# Side-chain replacements in a nanobody against guanylate kinase

The starting design was a nanobody (VHH) modelled against guanylate kinase from saccharomyceta, with all three CDRs and parts of the framework touching the enzyme.

Target sequence: MVGRPIVVSGPSGTGKSTLLKRLMGEYPDKFGFSISNTTRAPRQGEKDGVDYYFTSVEMFKKMIEKNEFIEWAQFSGNYYGTSIAAVKHVADVLKRTCILDIDMQGVKSVKQTDLNARFLFLSPPSIAELRKRLEGRGTETPESLEKRIAAATAEMEYAKTGAHDKIIVNDDLEKAYKEFKQFIFSEEV

Starting nanobody: QVQLQESGGGLVQAGGSLRLSCKASGIDVEEYTMTWYRQAPGKERELVALIRGPIYTYTVDSVKGRFTISRDNVQNTVYLEMNNLKPEDTAVYYCNAQNWKRAAEYWGQGTQVTVSS

Modelled complex:
Amino acid sequence: MVGRPIVVSGPSGTGKSTLLKRLMGEYPDKFGFSISNTTRAPRQGEKDGVDYYFTSVEMFKKMIEKNEFIEWAQFSGNYYGTSIAAVKHVADVLKRTCILDIDMQGVKSVKQTDLNARFLFLSPPSIAELRKRLEGRGTETPESLEKRIAAATAEMEYAKTGAHDKIIVNDDLEKAYKEFKQFIFSEEV
Amino acid sequence: QVQLQESGGGLVQAGGSLRLSCKASGIDVEEYTMTWYRQAPGKERELVALIRGPIYTYTVDSVKGRFTISRDNVQNTVYLEMNNLKPEDTAVYYCNAQNWKRAAEYWGQGTQVTVSS
Repeated sequence: MVGRPIVVSGPSGTGKSTLLKRLMGEYPDKFGFSISNTTRAPRQGEKDGVDYYFTSVEMFKKMIEKNEFIEWAQFSGNYYGTSIAAVKHVADVLKRTCILDIDMQGVKSVKQTDLNARFLFLSPPSIAELRKRLEGRGTETPESLEKRIAAATAEMEYAKTGAHDKIIVNDDLEKAYKEFKQFIFSEEV
Repeated sequence: QVQLQESGGGLVQAGGSLRLSCKASGIDVEEYTMTWYRQAPGKERELVALIRGPIYTYTVDSVKGRFTISRDNVQNTVYLEMNNLKPEDTAVYYCNAQNWKRAAEYWGQGTQVTVSS
């Protein structure tokens, strides 16, 4: 059974990609990501509908005017976006549950659509624990660390408003993964 | 602020191997499309390989089967394993981090790879 799209959010450094990689590896045929649109030319070996939906600037701008994107941006002289249709394609054509890795602003955007998504927030145990994890990498300057902590704080404050259907605290990877699967596979008709 | 530091380049004989590293600070590599580019003298910069999201990788045909991109989120580092190197692989290799949702792109300074015949 193909489930409703699942939006996964959470601060950087909380293990989001680790959980997703593990899920996708355990269930290689159950889940998919939406394919983004771009106006850049395809690179050697890239295929339309696999790497990107390669889209003309004219068509991309029409899609913007019609509010067909969940998110979009102009970047390096090209447009990029995640369309509502690409999300529906994952369920309707590929017969997979669509996973969307989306930040706080994207969560607000998805709620305005007819996608009827489910929303999951992955949280560190605390800001202090997140700080320890980031410091443990040995790559942060004091300035970069504080910017990342401020961003994580804002995301966690948004999560407290009840914006998500489930909040999972990742203090133990195995426990978090079990809760993750329980949420993902909870029955939706 | 954001820095990408490449290492692991050098001189190697044809058929040899090198592992390039790109260590990031100020960003999480797992949240960016991380790309290796290369630029040979007199040529335009070209894509070699990228890793995006939890599972997606892409490698250009000219190095497919010889080069492998990987990522270590704990070390916040992206790797390019280069095997069976050929003289035409001689170039400066650049690490790139890109996230279109944040309108952000960062480049490393590059590391020289020289493959002698």

Numbering runs sequentially along each chain, without an antibody numbering scheme. All structures and binding effects described here were computed, and none was measured.

In CDR1, Asp28 formed salt bridges with target Arg137 and Arg148. In CDR2, Pro54 and Ile55 lay against the target helix bearing Lys21. In CDR3, Trp100 rested on the target's strand residues Trp72, Ala73, Tyr80 and Gly81, while Lys101 paired with target Glu71. Each variant was built on and compared with the template, the best design up to that point.

## p.Trp100Asn

With p.Trp100Asn in CDR3, predicted affinity fell sharply. The indole had covered the target's strands around Ala73 and Gly81, and without it no reliable pose emerged. A small, polar amide probably could not fill the space over these short residues.

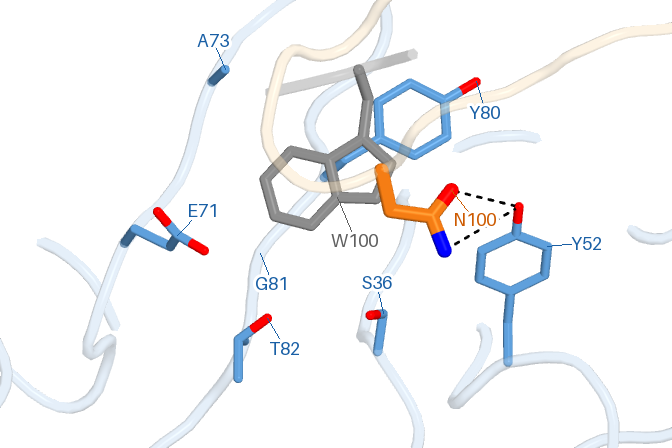
The p.Trp100Asn site near target Ala73, Tyr80 and Gly81, with the old side chain gray, the new one orange and target residues blue. Each close-up shows one of several predicted models, with close polar atoms joined by dashes; the discussion ignores those that don't recur across predictions.

## p.Gly26Asn

The CDR1 replacement p.Gly26Asn left predicted affinity essentially unchanged. Glycine had only grazed target Thr139 and Ser144, whereas asparagine hydrogen-bonded to target Thr139 and Thr141 and packed against Ser144. Binder Glu30 lost its hydrogen bond to target Ser17, perhaps offsetting these additions. The template stayed.

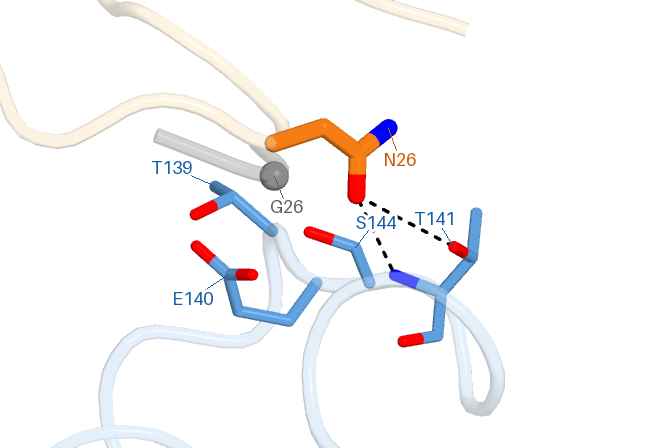
The p.Gly26Asn site with target Thr139, Thr141 and Ser144.

## p.Leu50Asp and p.Ile55Leu

Predicted affinity fell when p.Leu50Asp and p.Ile55Leu were combined in CDR2. Leucine at 55 kept isoleucine's contacts with target Lys21 and Met24. Position 50, previously without a stable contact, now placed a carboxylate near target Asp51. Repulsion is a plausible cause, although binder Arg52 gained a salt bridge to that aspartate and neither replacement was tested alone.

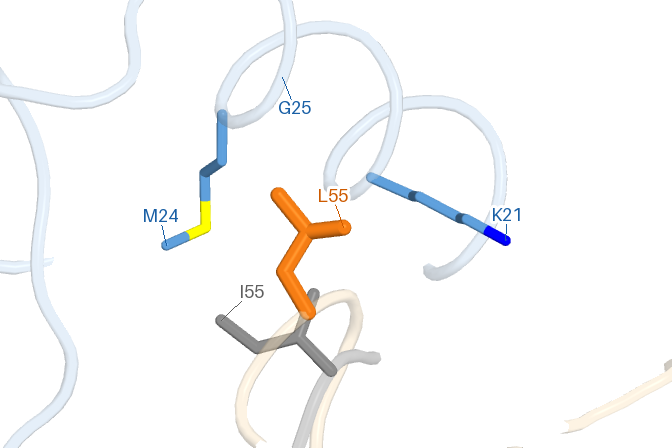
The p.Ile55Leu site beside target Lys21 and Met24.

## p.Arg52His and p.Ile55Thr

Together, p.Arg52His and p.Ile55Thr in CDR2 brought a large fall in predicted affinity. Arginine had hydrogen-bonded to the backbone of target Asp51, and isoleucine had lain against target Lys21 and Met24. The variant could not be placed with confidence, so histidine's shorter reach and threonine's smaller nonpolar surface both remained possible explanations.

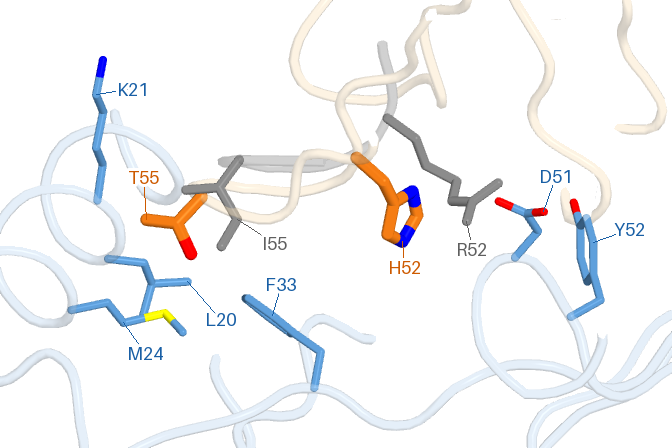
The p.Arg52His and p.Ile55Thr sites with target Lys21, Met24 and Asp51.

## p.Pro54Ser and p.Trp100Ser

Predicted affinity dropped steeply with p.Pro54Ser in CDR2 and p.Trp100Ser in CDR3. Proline had touched target Ser17, Leu20, Lys21 and Phe33, and tryptophan had covered the strands; with two serines, the pose was uncertain. Given the asparagine result, losing the indole may have been enough.

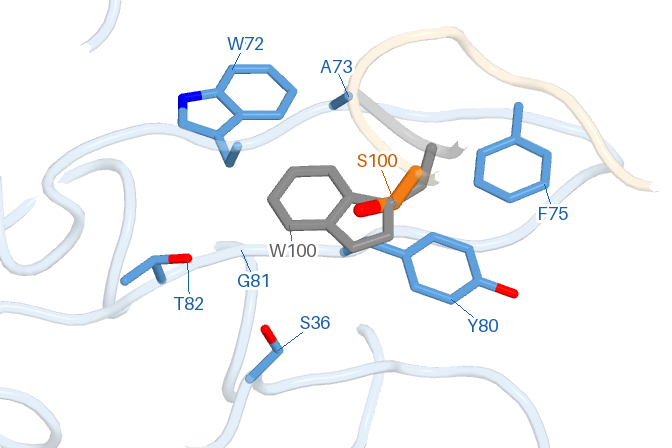
The p.Trp100Ser site with target Trp72, Ala73, Tyr80 and Gly81.

## p.Ile27Arg

Introducing p.Ile27Arg into CDR1 made little difference to predicted affinity. Both side chains merely brushed target Arg148, suggesting that the new positive charge was too peripheral to matter. Binder Arg52 gained a salt bridge with target Asp51, but the variant was not kept.

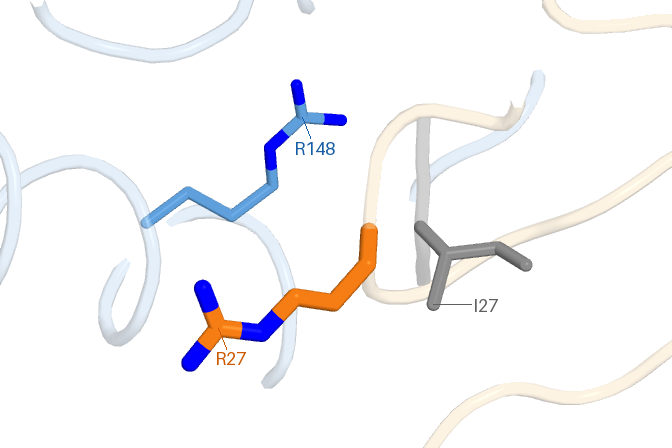
The p.Ile27Arg site near target Arg148.

## p.Ile27Leu and p.Ile55Phe

Predicted affinity rose with p.Ile27Leu in CDR1 and p.Ile55Phe in CDR2. Position 27 remained marginal, skimming target Thr139 instead of Arg148. Phenylalanine gave up isoleucine's contact with target Lys21 but stayed on Met24, whose thioether is a good partner for an aromatic ring.

Elsewhere, binder Glu31 gained a salt bridge to target Arg148, binder Leu50 and Arg52 added contacts at target Asp51 and Val50 respectively, and binder Asn73 lost its hydrogen bond to target Ser17. The credit could not be divided, and both replacements entered the template.

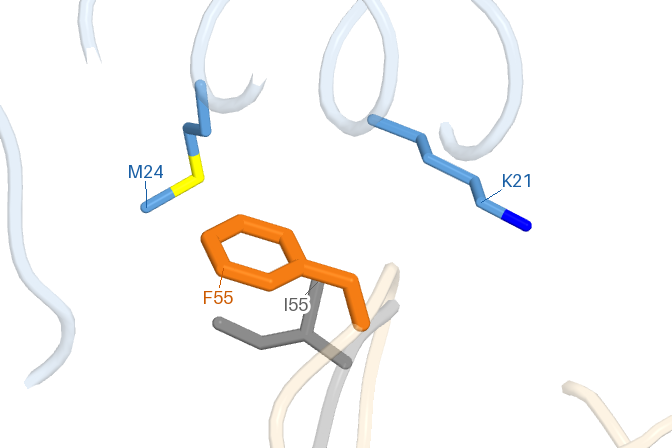
The p.Ile55Phe site with target Lys21 and Met24.

## p.Trp100Met and p.Ala104Leu

The CDR3 pair p.Trp100Met and p.Ala104Leu lowered predicted affinity greatly. In this template, tryptophan also reached target Ser36, Tyr52 and Glu71, while alanine scarcely met target Phe75. No dependable pose was found. Methionine is nonpolar but lacks a broad, flat face, which may explain the fall, though the bulkier leucine could have contributed.

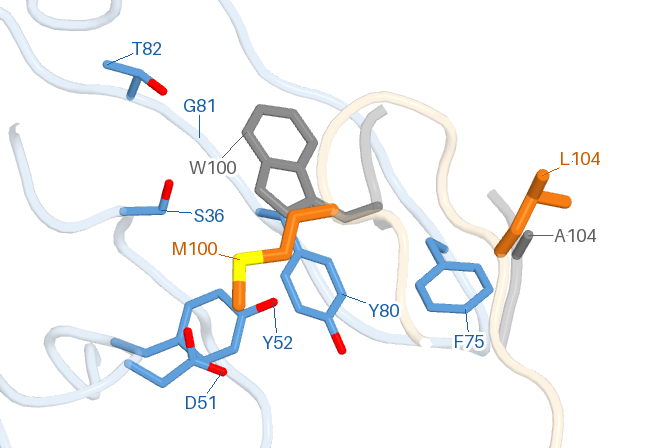
The p.Trp100Met and p.Ala104Leu variant laid onto the earlier pose, with target Ser36, Phe75 and Tyr80.

## p.Tyr58Arg

On its own, p.Tyr58Arg in CDR2 raised predicted affinity. Tyrosine had simply leaned on target Val50. Arginine preserved that contact, hydrogen-bonded to the backbone of target Gly45 and formed a salt bridge with target Asp51.

A long, positive side chain apparently suited this loop, despite nearby target Lys47 and the loss of contacts from binder Tyr37 to target Glu46 and from binder Leu50 and Arg52 to target Asp51. The replacement was carried forward.

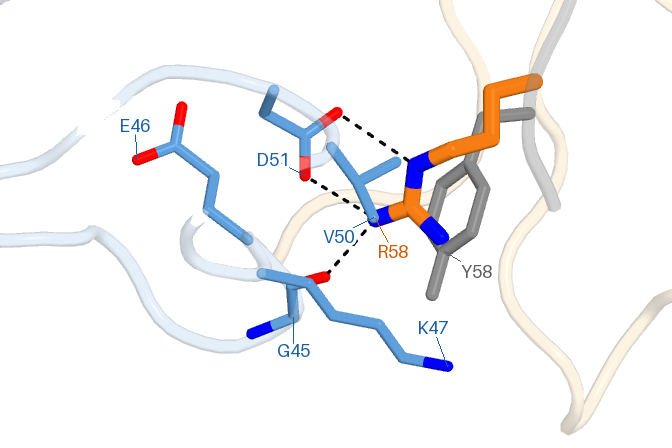
The p.Tyr58Arg site with target Gly45, Lys47, Val50 and Asp51.

## p.Phe55Val and p.Arg58His

A large fall in predicted affinity followed p.Phe55Val and p.Arg58His in CDR2. Valine touched target Lys21 as well as Met24, but with less surface to offer. Histidine only rested against target Gly45, forfeiting arginine's hydrogen bond, salt bridge and packing on target Val50. Framework Glu46 and Leu47 also lost contacts with that loop, suggesting a wider loosening that a new hydrogen bond from binder Tyr56 to target Asp51 did not repair.

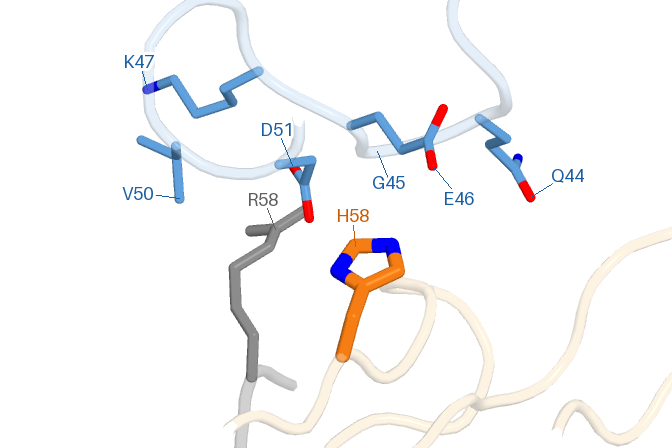
The p.Arg58His site with target Gly45, Val50 and Asp51.

## p.Glu31Ala and p.Arg52Val

Combining p.Glu31Ala in CDR1 with p.Arg52Val in CDR2 cut predicted affinity severely. Glutamate had hydrogen-bonded to target Ser12, while arginine by now only brushed target Val50 and Asp51. The nanobody shifted, putting alanine against target Gln105 and valine against target Ala150, Ala151 and Ala154. Removing both charged side chains may have left the original orientation less well anchored.

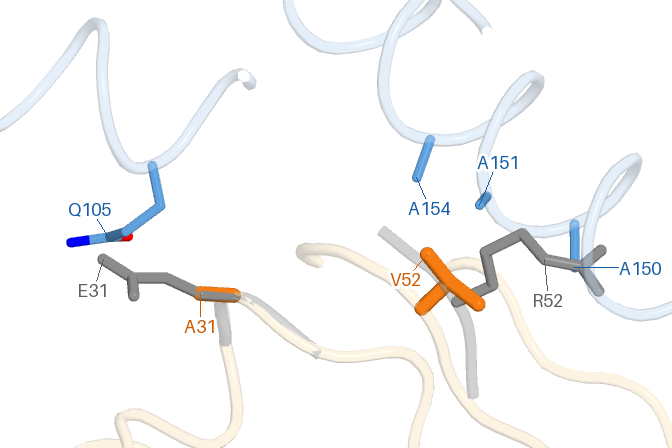
The p.Glu31Ala and p.Arg52Val sites, with the old binder laid onto the new pose, near target Gln105, Ala150, Ala151 and Ala154.

## p.Asp28Met and p.Gln98Glu

With p.Asp28Met in CDR1 and p.Gln98Glu in CDR3, predicted affinity rose. Methionine traded a salt bridge with target Arg148 for packing against target Leu134, Arg137 and Arg148, plausibly using the arginines' aliphatic stems as a nonpolar surface. Glutamate kept glutamine's hydrogen bond to target Tyr52, gave up target Tyr80 and Phe75, and paired with target Arg40.

Binder Asn73 and Trp100 also gained hydrogen bonds, to target Arg137 and Ser36 respectively, while binder Glu31 lost packing on target Ser12. Either replacement might have driven the rise, and both joined the template.

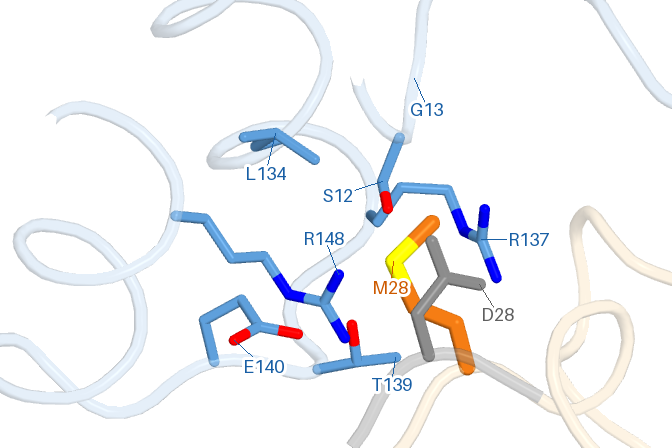
The p.Asp28Met site among target Leu134, Arg137 and Arg148.

## p.Arg58Asp and p.Lys101Ser

The variant carrying p.Arg58Asp in CDR2 and p.Lys101Ser in CDR3 showed a fall in predicted affinity. Arginine had bridged to target Asp51, and lysine had paired with target Glu71 and hydrogen-bonded to the backbone of target Asp101. Neither new residue held a lasting contact, consistent with these acidic sites preferring long, positive partners.

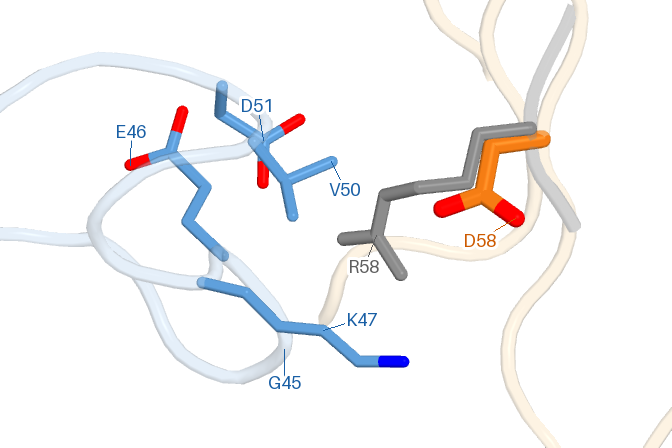
The p.Arg58Asp site with target Gly45, Val50 and Asp51.

## p.Arg52Ile and p.Asn96Arg

Predicted affinity fell a long way with p.Arg52Ile in CDR2 and p.Asn96Arg in CDR3. Isoleucine exchanged faint contacts with target Val50 and Asp51 for packing on target Phe33. Asparagine had hardly reached target Arg43, whereas the new arginine sat close to both target Arg40 and Arg43. Repulsion seems likely, but every variant lacking binder Arg52 had fared poorly, so its removal may also have mattered.

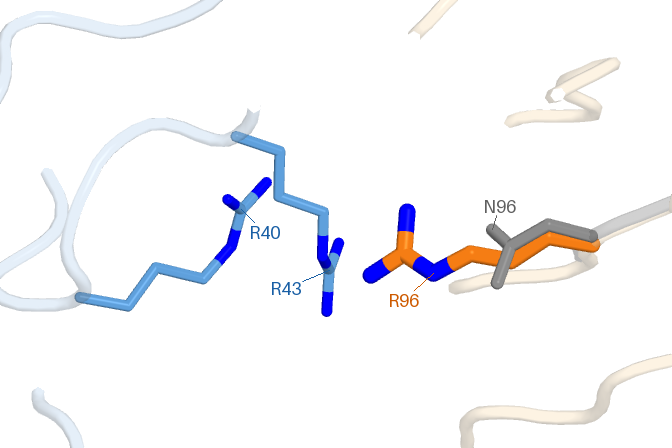
The p.Asn96Arg site near target Arg40 and Arg43.

## p.Pro54Ala

Predicted affinity held about level with p.Pro54Ala in CDR2. Alanine kept contact with target Leu20 and Lys21 but not Phe33. Binder Asn73 regained its hydrogen bond to target Ser17, while binder Trp100 and Lys101 lost theirs to target Ser36 and Asp101. The proline ring appeared dispensable, though the template retained it.

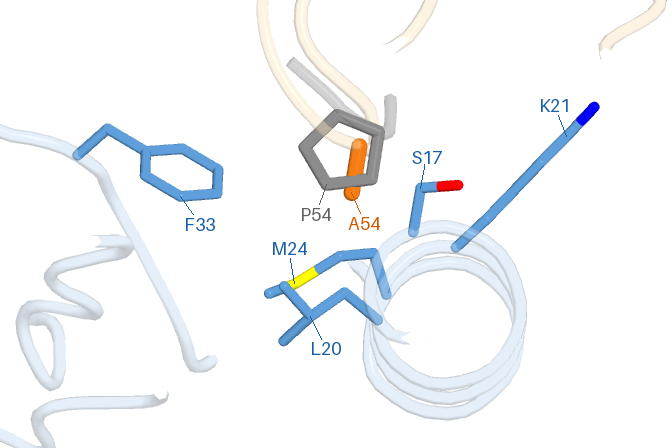
The p.Pro54Ala site with target Leu20, Lys21 and Phe33.

## p.Glu30Gln

After p.Glu30Gln in CDR1, predicted affinity was much the same. Glutamine still packed against target Ser17 but lost the salt bridge to target Arg137, suggesting that this ion pair contributed little overall. The template was unchanged.

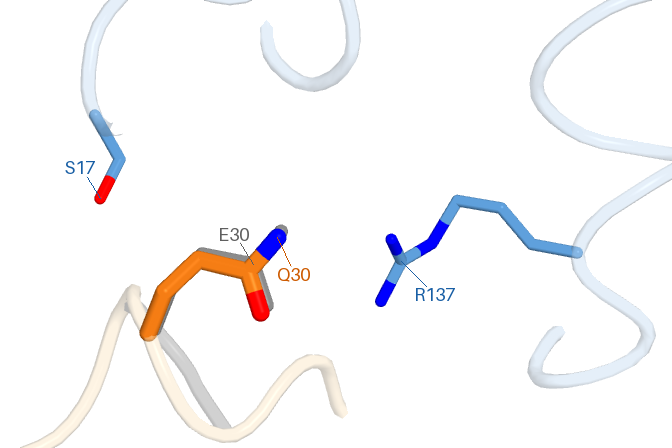
The p.Glu30Gln site with target Ser17 and Arg137.

## The resulting design and the target's preferences

The best design carried p.Ile27Leu, p.Asp28Met, p.Ile55Phe, p.Tyr58Arg and p.Gln98Glu. Its predicted affinity was far above that of the starting nanobody, and its interface was modelled with confidence.

Final nanobody: QVQLQESGGGLVQAGGSLRLSCKASGLMVEEYTMTWYRQAPGKERELVALIRGPFYTRTVDSVKGRFTISRDNVQNTVYLEMNNLKPEDTAVYYCNAENWKRAAEYWGQGTQVTVSS

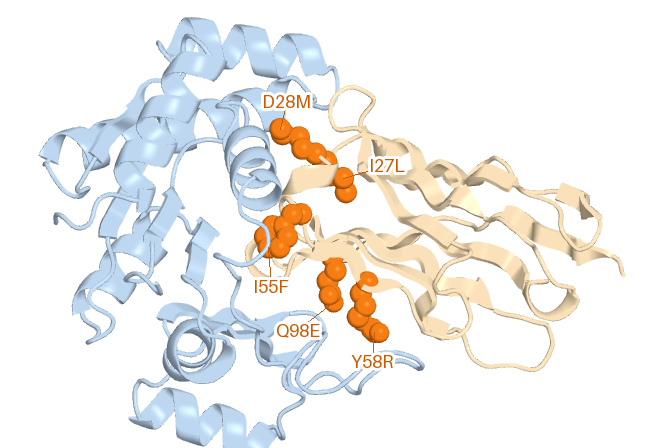
The final complex, with the target pale blue, the binder pale orange and side chains that differ from the start as orange spheres.

The predictions favored tryptophan at binder position 100, spread across the target's strands, and arginine at 58, reaching target Gly45 and Asp51. Both preferences were supported by single replacements. Evidence from paired replacements also favored an aromatic ring at 55 against target Met24, a flexible nonpolar chain at 28 beside target Leu134, an acid at 98 facing target Arg40, and a lysine at 101 facing target Glu71. Binder positions 26, 27, 30 and 54 tolerated the single replacements tried.

The predictions argued against shrinking binder Trp100, placing an acid near target Asp51, or adding positive charge beside target Arg40 and Arg43. They also favored keeping binder Arg52, although it was never replaced alone and its faint contacts in later templates did not explain why.